# Minibinder variants against a Clostridium DjlA domain protein

The target is the co-chaperone DjlA N-terminal domain-containing protein from Clostridium.

Target sequence: MFLNELSRELGTAYINLLVEFALVDDKVEEQEKELIERALKEMNMENFDLEEVSHEETINIIKNAGGRIINIVFFELTRVALADAEYEMSEVRFLDDLAEELNISRVKRFQMADYFYKHSEYDEGDIESQESAKIEAQAFLN

Starting binder sequence: SLLSRMEKNAGFMLFLVQNSSGYDREDLRAFRPLFNRIARLLDAALTGREYGYYSPRERRRLAAVREVMKKVERGIRREEREERERRRARQ

Predicted starting complex, target first:
């Protein structure tokens, strides 16, 4: 989990994207609210008031922050997308459009998808497995 | 769950091969391990002793993943063929 590397401005941009992602499925469920609340807690932004910033401005903020931040944002959204129990074409299309906007290569997208599939086979309660998985992710986030 | 993740990764791969083209060698080198991992786990699920533990609904979902993976494989074979042709045209 790399959301704690985001500044308050970048964390706001990430939350705007997460809200957009949650709304792409036209779902108004506790599940989406919990995802947003968990992200806010990890970023220490629990008193966050959502500021409406255009999608274009959100993308520009992220792109100006540099390659590692771009990769973290996309990685964390990919994690959220793959945690869902159901296949949703709208979610996949959202990520594909975002990858194009952020200039995320197909190689990196394949690496991230494989990473989440591979590490979903490790017990989430095993701290040593979690630290090893985090170290492995560093290779493609930089 | 493992089944849900197979479904999402298969769908992800299908979307990409259906909606993009021009895969170079680096793309294909990154894509093949992901495809092979899902294909191996799907095969194990369909032919292994654990198959008897799946509900009828889960078995239908596994069969659907198999059909998606067949489409993905056809898509990636097309991209491999086209990459070879582009490489020969440059020689």
């Amino acid at each position: 989990m790399f959301l704690n590397e985001l500044s308050r401005e970048l964390g706001t941009a990430y939350i705007n994207l997460l809200v957009e992602f949650a709304l792409v499925d036209d779902k108004v469920e506790e599940q989406e609210k919990e995802l947003i609340e968990r992200a806010l807690k990890e970023m220490n932004m629990e008193n966050f008031d959502l500021e409406e910033v255009s999608h274009e401005e959100t993308i520009n903020i992220i792109k100006n922050a540099g390659g590692r931040i771009i990769n973290i944002v996309f990685f964390e959204l990919t994690r959220v997308a793959l945690a869902d129990a159901e296949y949703e074409m709208s979610e996949v299309r959202f990520l594909d459009d975002l990858a194009e906007e952020l200039n995320i290569s197909r190689v990196k997208r394949f690496q991230m998808a494989d990473y989440f599939y591979k590490h979903s086979e490790y017990d989430e309660g095993d701290i040593e497995s979690q630290e090893s998985a985090k170290i492995e992710a560093q290779a493609f986030l930089n | 769950s493992l089944l849900s993740r197979m479904e999402k990764n298969a769908g992800f791969m299908l979307f990409l091969v259906q909606n993009s083209s021009g895969y170079d060698r680096e793309d294909l080198r990154a894509f093949r391990p992901l495809f092979n991992r899902i294909a191996r786990l799907l095969d194990a699920a369909l032919t292994g002793r654990e198959y008897g533990y799946y509900s009828p609904r889960e078995r239908r979902r596994l069969a659907a993943v198999r059909e998606v993976m067949k489409k993905v494989e056809r898509g990636i074979r097309r991209e491999e063929r086209e990459e070879r042709e582009r490489r020969r045209a440059r020689q």

All structures and binding changes described here are computational predictions, and none has been confirmed by measurement.

## Lysine 8 to tyrosine

Suppose the budget covers only variants predicted to bind better. Does changing the binder's lysine 8 to tyrosine qualify?

Prediction: It qualifies; computed binding goes up.

The starting binder cannot be placed reliably on the target. With Tyr8 in its first helix, it settles against target Ala81, Leu82 and Val92. An aromatic ring probably suits this nonpolar patch better than a flexible, charged lysine. This design becomes the parent, the best so far and the basis for further mutations.

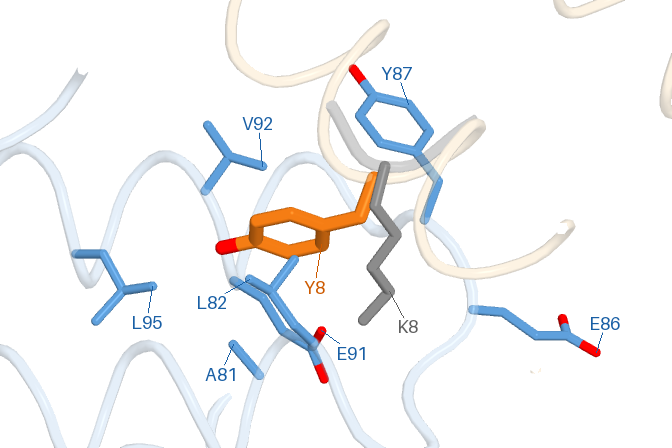
Lysine 8 to tyrosine, with the old side chain gray, the new one orange, and target residues including Ala81, Leu82 and Val92 blue. In every panel, a dashed line is a polar contact in that particular model; the description keeps to bonds found in a majority of the models.

## Glutamate 26 to tyrosine and aspartate 27 to isoleucine

Does the modelled binder hold on more tightly with glutamate 26 to tyrosine and aspartate 27 to isoleucine?

Prediction: Seemingly not; its computed grip loosens greatly.

In the parent's second helix, Asp27 forms a salt bridge with target Arg106, while Glu26 grazes target Val107. Replacing both acids removes that charge pairing and leaves no dependable binding arrangement. The parent is kept.

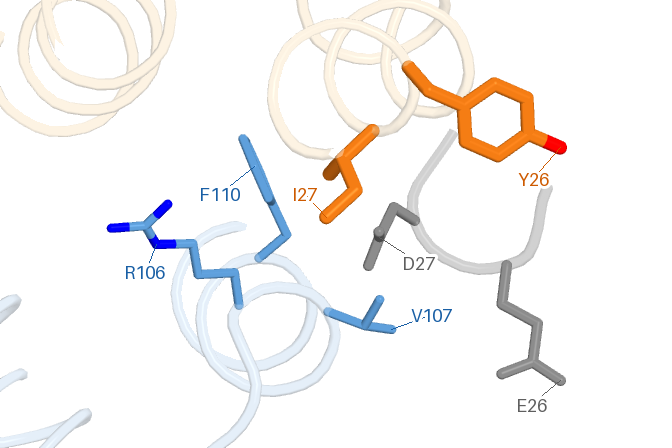
Glutamate 26 to tyrosine and aspartate 27 to isoleucine, beside target Arg106, Val107 and Phe110.

## Tyrosine 8 to histidine

True or false: tyrosine 8 to histidine would boost the binder's predicted affinity.

Prediction: False; predicted affinity stays about level.

Binder His8 keeps the contact with target Leu82, leans on Tyr87 instead of Val92, and hydrogen-bonds to the Ala81 backbone. Elsewhere, binder Asn9 gains contact with target Tyr117, while binder Arg5 loses its hydrogen bond to target Ser120 and binder Phe12 leaves target Arg109. The gains and losses appear to cancel, and Tyr8 stays.

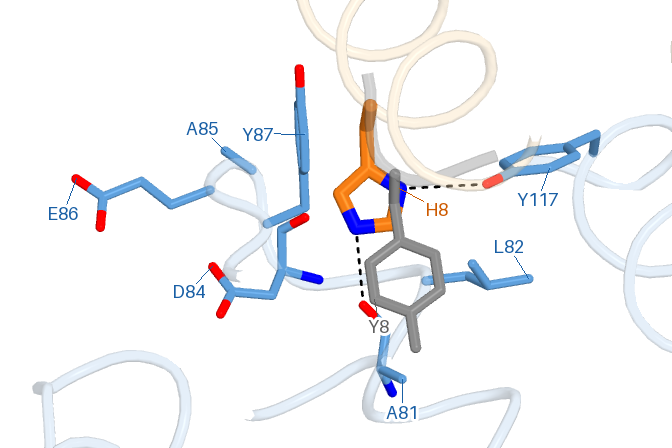
Tyrosine 8 to histidine, near target Ala81, Leu82 and Tyr87.

## Serine 1 to aspartate

How would serine 1 to aspartate change the modelled interaction?

Prediction: It likely wouldn't change it.

This residue sits at the binder's amino terminus, where neither side chain makes lasting contact with the target. The added charge presumably has nothing to pair with, and the parent retains Ser1.

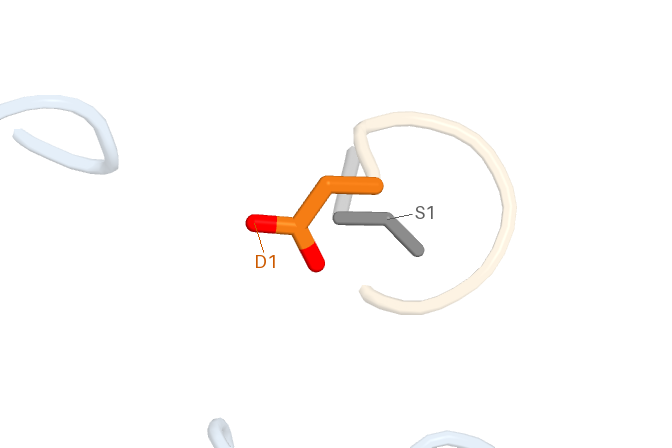
Serine 1 to aspartate, with no target residue near enough to draw.

## Glutamate 7 to phenylalanine and alanine 30 to leucine

If only predicted improvements are affordable, does glutamate 7 to phenylalanine with alanine 30 to leucine qualify?

Prediction: It doesn't; expected binding falls sharply.

The parent's Glu7, in the first helix, only brushes target Tyr87, whereas its Ala30, in the second, nestles against target Val107 and Phe110. The variant's placement is uncertain. Leucine may crowd a close fit, but the effect of losing Glu7 cannot be separated out. Neither mutation is kept.

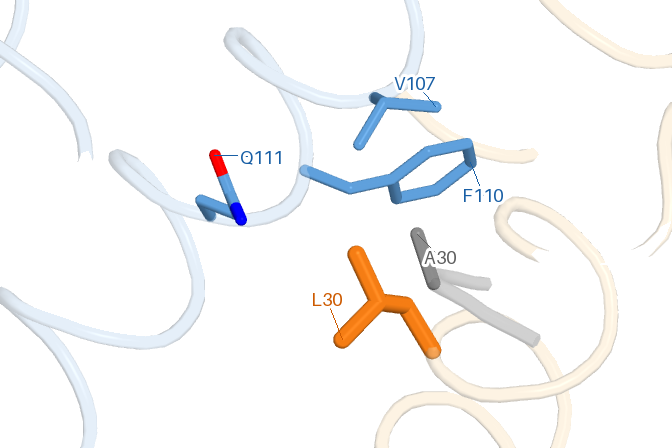
Alanine 30 to leucine, facing target Val107, Phe110 and Gln111.

## Aspartate 27 to tyrosine

Is the aspartate 27 to tyrosine variant expected to hold the target more tightly?

Prediction: Seemingly not; its modelled grip loosens.

Binder Asp27 lies against target Arg106 and pairs with its positive charge. Neutral tyrosine cannot form that salt bridge, and no trustworthy complex emerges. Together with the earlier design containing Ile27, this suggests that the acid matters, and it remains in the parent.

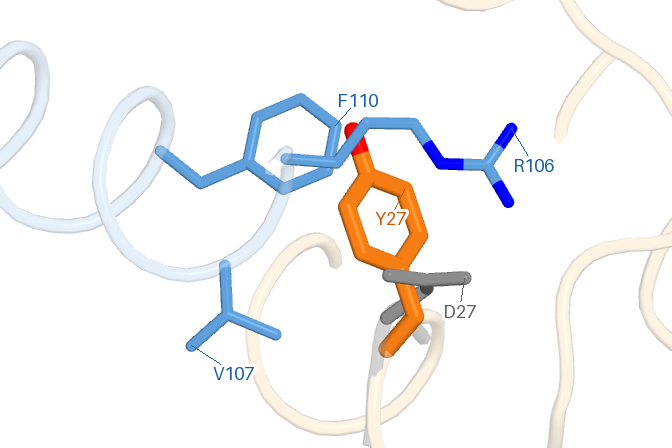
Aspartate 27 to tyrosine, overlaid on the parent's pose near target Arg106, Val107 and Phe110.

## Leucine 16 to phenylalanine and leucine 34 to valine

True or false: leucine 16 to phenylalanine with leucine 34 to valine would raise computed affinity.

Prediction: False; computed affinity drops steeply.

Leu16 in the binder's first helix rests on target Phe110, and Leu34 in its second meets target Ala113 and Asp114. The variant no longer docks convincingly. A rigid ring might fit poorly at position 16, or the shorter valine, which also favors helices less, might leave a gap at 34. Both leucines are retained.

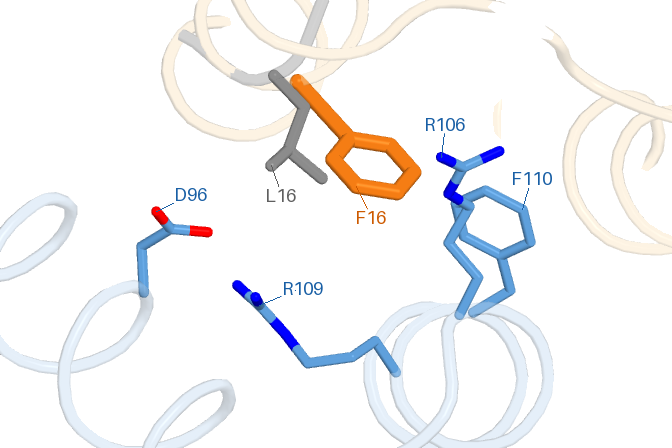
Leucine 16 to phenylalanine, among target Asp96, Arg106, Arg109 and Phe110.

## Glutamate 26 to isoleucine

How would glutamate 26 to isoleucine affect the predicted interaction?

Prediction: It would be expected to weaken it greatly.

Binder Glu26 has only a glancing contact with target Val107, yet with isoleucine the whole placement becomes unreliable. The contacts do not explain so large an effect. Glutamate may support the second helix or complement the positive charge around target Arg106. The parent stands.

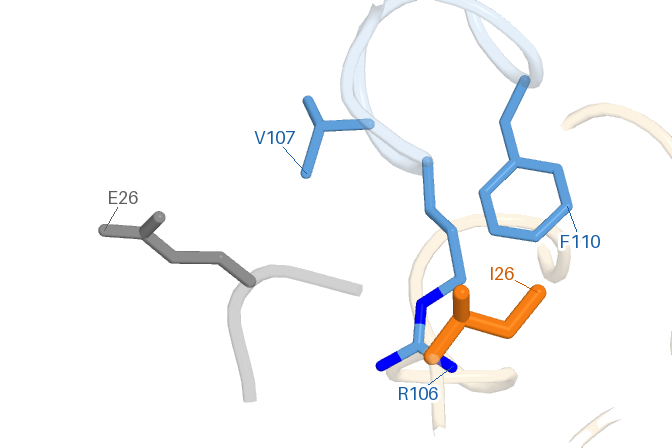
Glutamate 26 to isoleucine, overlaid on the parent's pose beside target Arg106, Val107 and Phe110.

## Serine 21 to threonine and glycine 22 to tyrosine

On a budget reserved for predicted gains, does serine 21 to threonine with glycine 22 to tyrosine make the cut?

Prediction: It doesn't; modelled binding goes down a long way.

Both residues lie in the binder loop joining the first two helices, and both hydrogen-bond to target Arg106 through their backbones. The variant has no well-defined position on the target. Glycine allows backbone angles that larger residues resist, so the loop may lose its shape, although threonine could also contribute. Neither mutation carries forward.

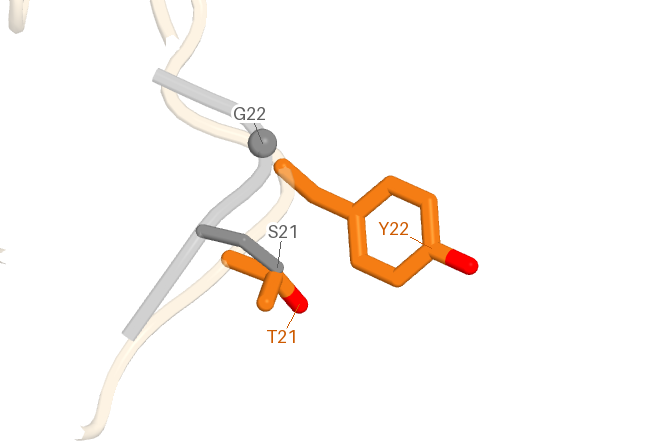
Serine 21 to threonine and glycine 22 to tyrosine, with no target residue near enough to draw.

## Tyrosine 23 to glutamine

Does tyrosine 23 to glutamine give the binder a tighter predicted hold?

Prediction: Seemingly not; the predicted hold is much looser.

From the same loop, binder Tyr23 lies against target Arg106 and Phe110. Glutamine lacks a broad ring to cover those side chains, which plausibly explains why this design cannot be docked with confidence. Tyr23 stays.

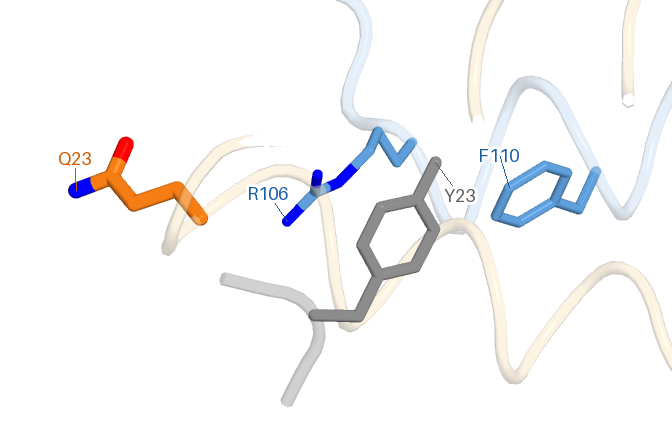
Tyrosine 23 to glutamine, overlaid on the parent's pose next to target Arg106 and Phe110.

## Phenylalanine 12 to glutamate and leucine 16 to threonine

True or false: phenylalanine 12 to glutamate with leucine 16 to threonine would increase expected affinity.

Prediction: False; expected affinity goes down.

One helical turn apart, binder Phe12 and Leu16 both cover target Phe110, and Phe12 also touches target Arg109. The polar replacements yield no reliable complex. Lost hydrophobic packing probably outweighs any attraction between glutamate and the arginine, though neither mutation is tested alone. The parent is unchanged.

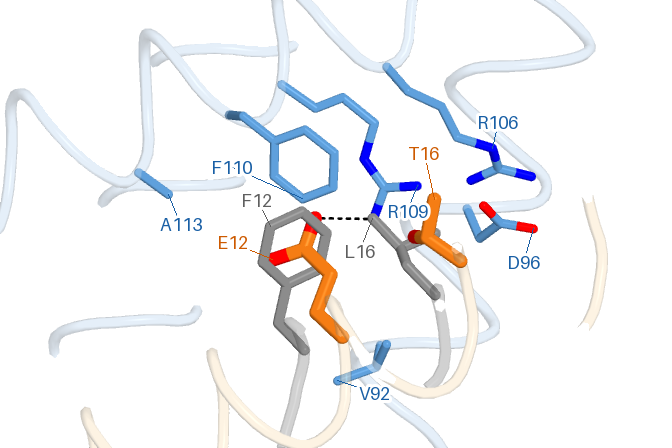
Phenylalanine 12 to glutamate and leucine 16 to threonine, near target Arg109, Phe110 and Ala113.

## Serine 20 to aspartate and leucine 41 to aspartate

How would serine 20 to aspartate with leucine 41 to aspartate change the computed interaction?

Prediction: It would be expected to strengthen it greatly.

In the binder's loop, Ser20 only skims target Arg106, whereas Asp20 presses against it and forms a salt bridge. In the second helix, binder Asp41 preserves leucine's packing against target Tyr117 and adds a hydrogen bond to it. Binder Arg5 also gains a hydrogen bond to that tyrosine's backbone, while binder Arg37 comes near the like charge of target Lys118.

The new polar contacts seem to outweigh any repulsion, but the credit cannot be divided between the mutations. Both enter the new parent.

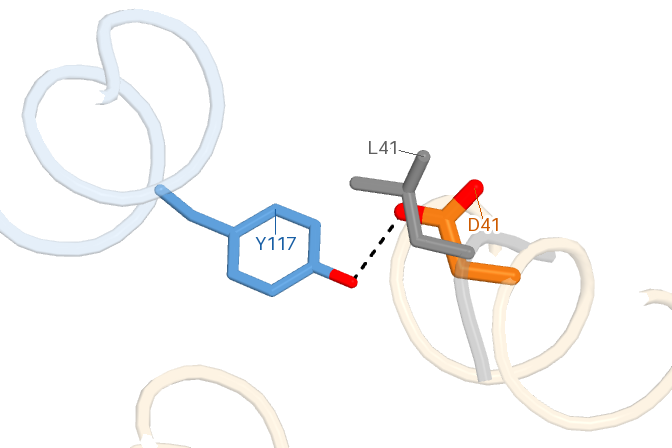
Leucine 41 to aspartate, beside target Tyr117.

## Leucine 16 to methionine and isoleucine 38 to valine

With funds only for better predicted binders, does leucine 16 to methionine with isoleucine 38 to valine qualify?

Prediction: It qualifies; predicted binding rises.

Binder Met16 keeps leucine's contact with target Phe110 and also reaches target Arg106. In the second helix, binder Val38 touches target Tyr117 as isoleucine does. A flexible nonpolar chain may suit position 16 better than phenylalanine or threonine, but every change there comes with a second mutation. This design becomes the parent.

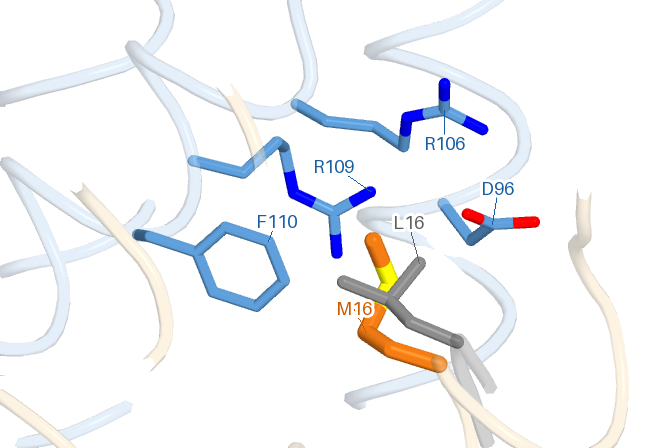
Leucine 16 to methionine, among target Asp96, Arg106, Arg109 and Phe110.

## Arginine 5 to tyrosine and alanine 30 to methionine

Does the modelled binder grip more tightly with arginine 5 to tyrosine and alanine 30 to methionine?

Prediction: Seemingly not; its computed grip slackens.

Arg5, in the binder's first helix, hydrogen-bonds to target Ser120 and the Tyr117 backbone. Tyrosine loses those bonds, though it touches both residues plus target Leu82 and Phe116. Binder Met30 adds target Gln111 to alanine's contacts with Val107 and Phe110. Lost hydrogen bonds or crowding at position 30 may offset the wider packing. Both mutations are dropped.

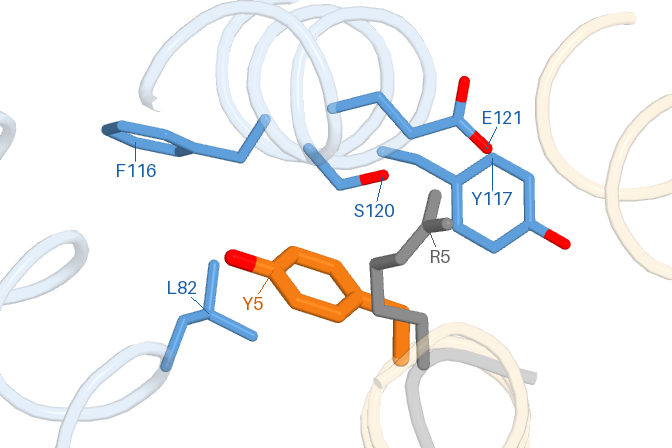
Arginine 5 to tyrosine, near target Leu82, Phe116, Tyr117 and Ser120.

## Arginine 5 to serine

True or false: arginine 5 to serine would improve modelled affinity.

Prediction: False; modelled affinity is roughly unchanged.

Binder Ser5 still touches target Tyr117 but gives up arginine's hydrogen bonds and its contact with target Ser120. Those bonds therefore seem to contribute little, so their loss alone is unlikely to explain the previous design. The parent keeps Arg5.

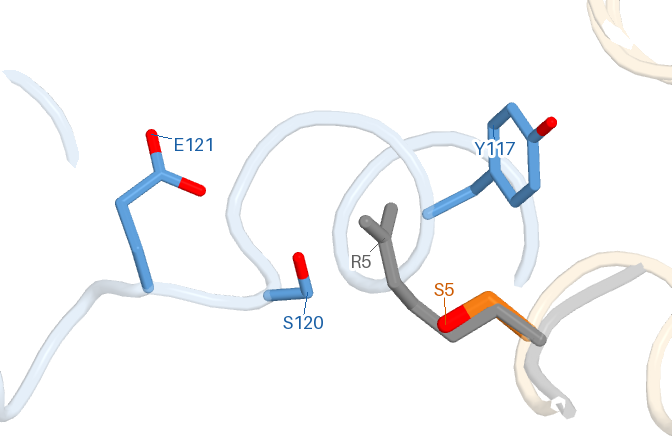
Arginine 5 to serine, beside target Tyr117, Ser120 and Glu121.

## Glutamate 26 to phenylalanine and arginine 37 to tryptophan

How would glutamate 26 to phenylalanine with arginine 37 to tryptophan alter the predicted interaction?

Prediction: The computed interaction would be far weaker.

Binder Phe26 spreads over target Arg106, Val107 and Phe110, where glutamate hardly makes contact. Further along the second helix, Trp37 still meets target Tyr117 and Lys118. It removes the like-charge encounter with Lys118, but also the salt bridge to target Asp114.

The binder shifts as well. Its Ser4 gains a hydrogen bond to the target's Asp84 backbone, its Asn9 meets target Tyr117, its Tyr8 trades target Val92 for Leu95, and its Arg5 loses both hydrogen bonds. Losing Glu26 may be enough, as the isoleucine design suggests, and the broken salt bridge may add to the cost. Neither mutation is kept.

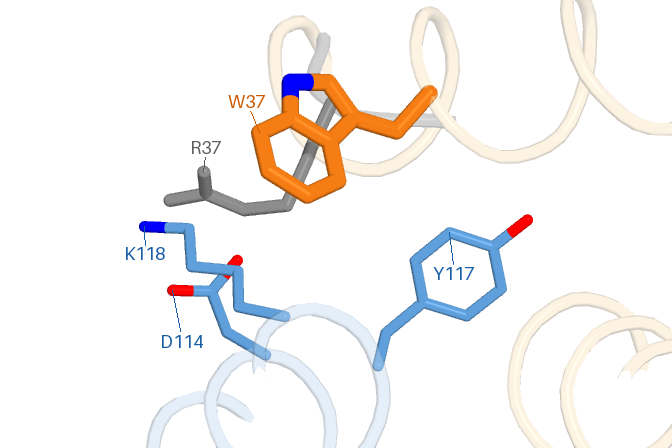
Arginine 37 to tryptophan, facing target Asp114, Tyr117 and Lys118.

## The best design and what the target favors

The best design combines lysine 8 to tyrosine, leucine 16 to methionine, serine 20 to aspartate, isoleucine 38 to valine and leucine 41 to aspartate. It is predicted to bind far better than the start, with a confidently modelled interface.

Final binder sequence: SLLSRMEYNAGFMLFMVQNDSGYDREDLRAFRPLFNRVARDLDAALTGREYGYYSPRERRRLAAVREVMKKVERGIRREEREERERRRARQ

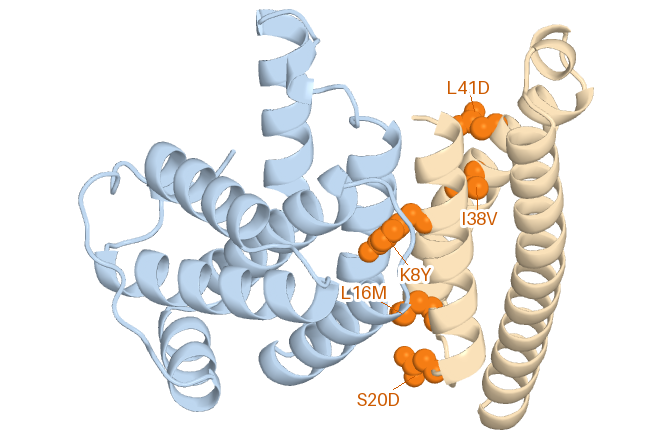
The final complex, with the target pale blue, the binder pale orange and side chains that differ from the start as orange spheres.

The predictions favor a binder that surrounds target Arg106 with acids at positions 20 and 27, backbone hydrogen bonds from Ser21 and Gly22, and a ring at 23. Next to it, target Phe110 calls for nonpolar cover, supplied by binder Phe12, Met16, Tyr23, Ala30 and Phe31.

The patch around target Leu82 favors a ring at binder position 8, with tyrosine and histidine about equal. Binder Phe15, never varied, extends the interface over target Met89, Val92, Arg93 and Asp96. Around target Tyr117, the favored design combines packing from binder Val38 with a hydrogen bond from Asp41, while binder Leu34 and Arg37 meet target Asp114 through packing and a salt bridge, respectively.

The predictions argue against replacing binder Glu26 or Asp27 with hydrophobic residues, or removing the Tyr23 ring. Paired mutations suggest, less firmly, avoiding bulk at 22 and 30, polar residues at 12 and 16, and loss of the charge at 37. Aspartate at 1 and serine at 5 are tolerated without benefit. Overall, the predictions favor matched charges and well-fitted side chains over simply adding hydrophobic surface.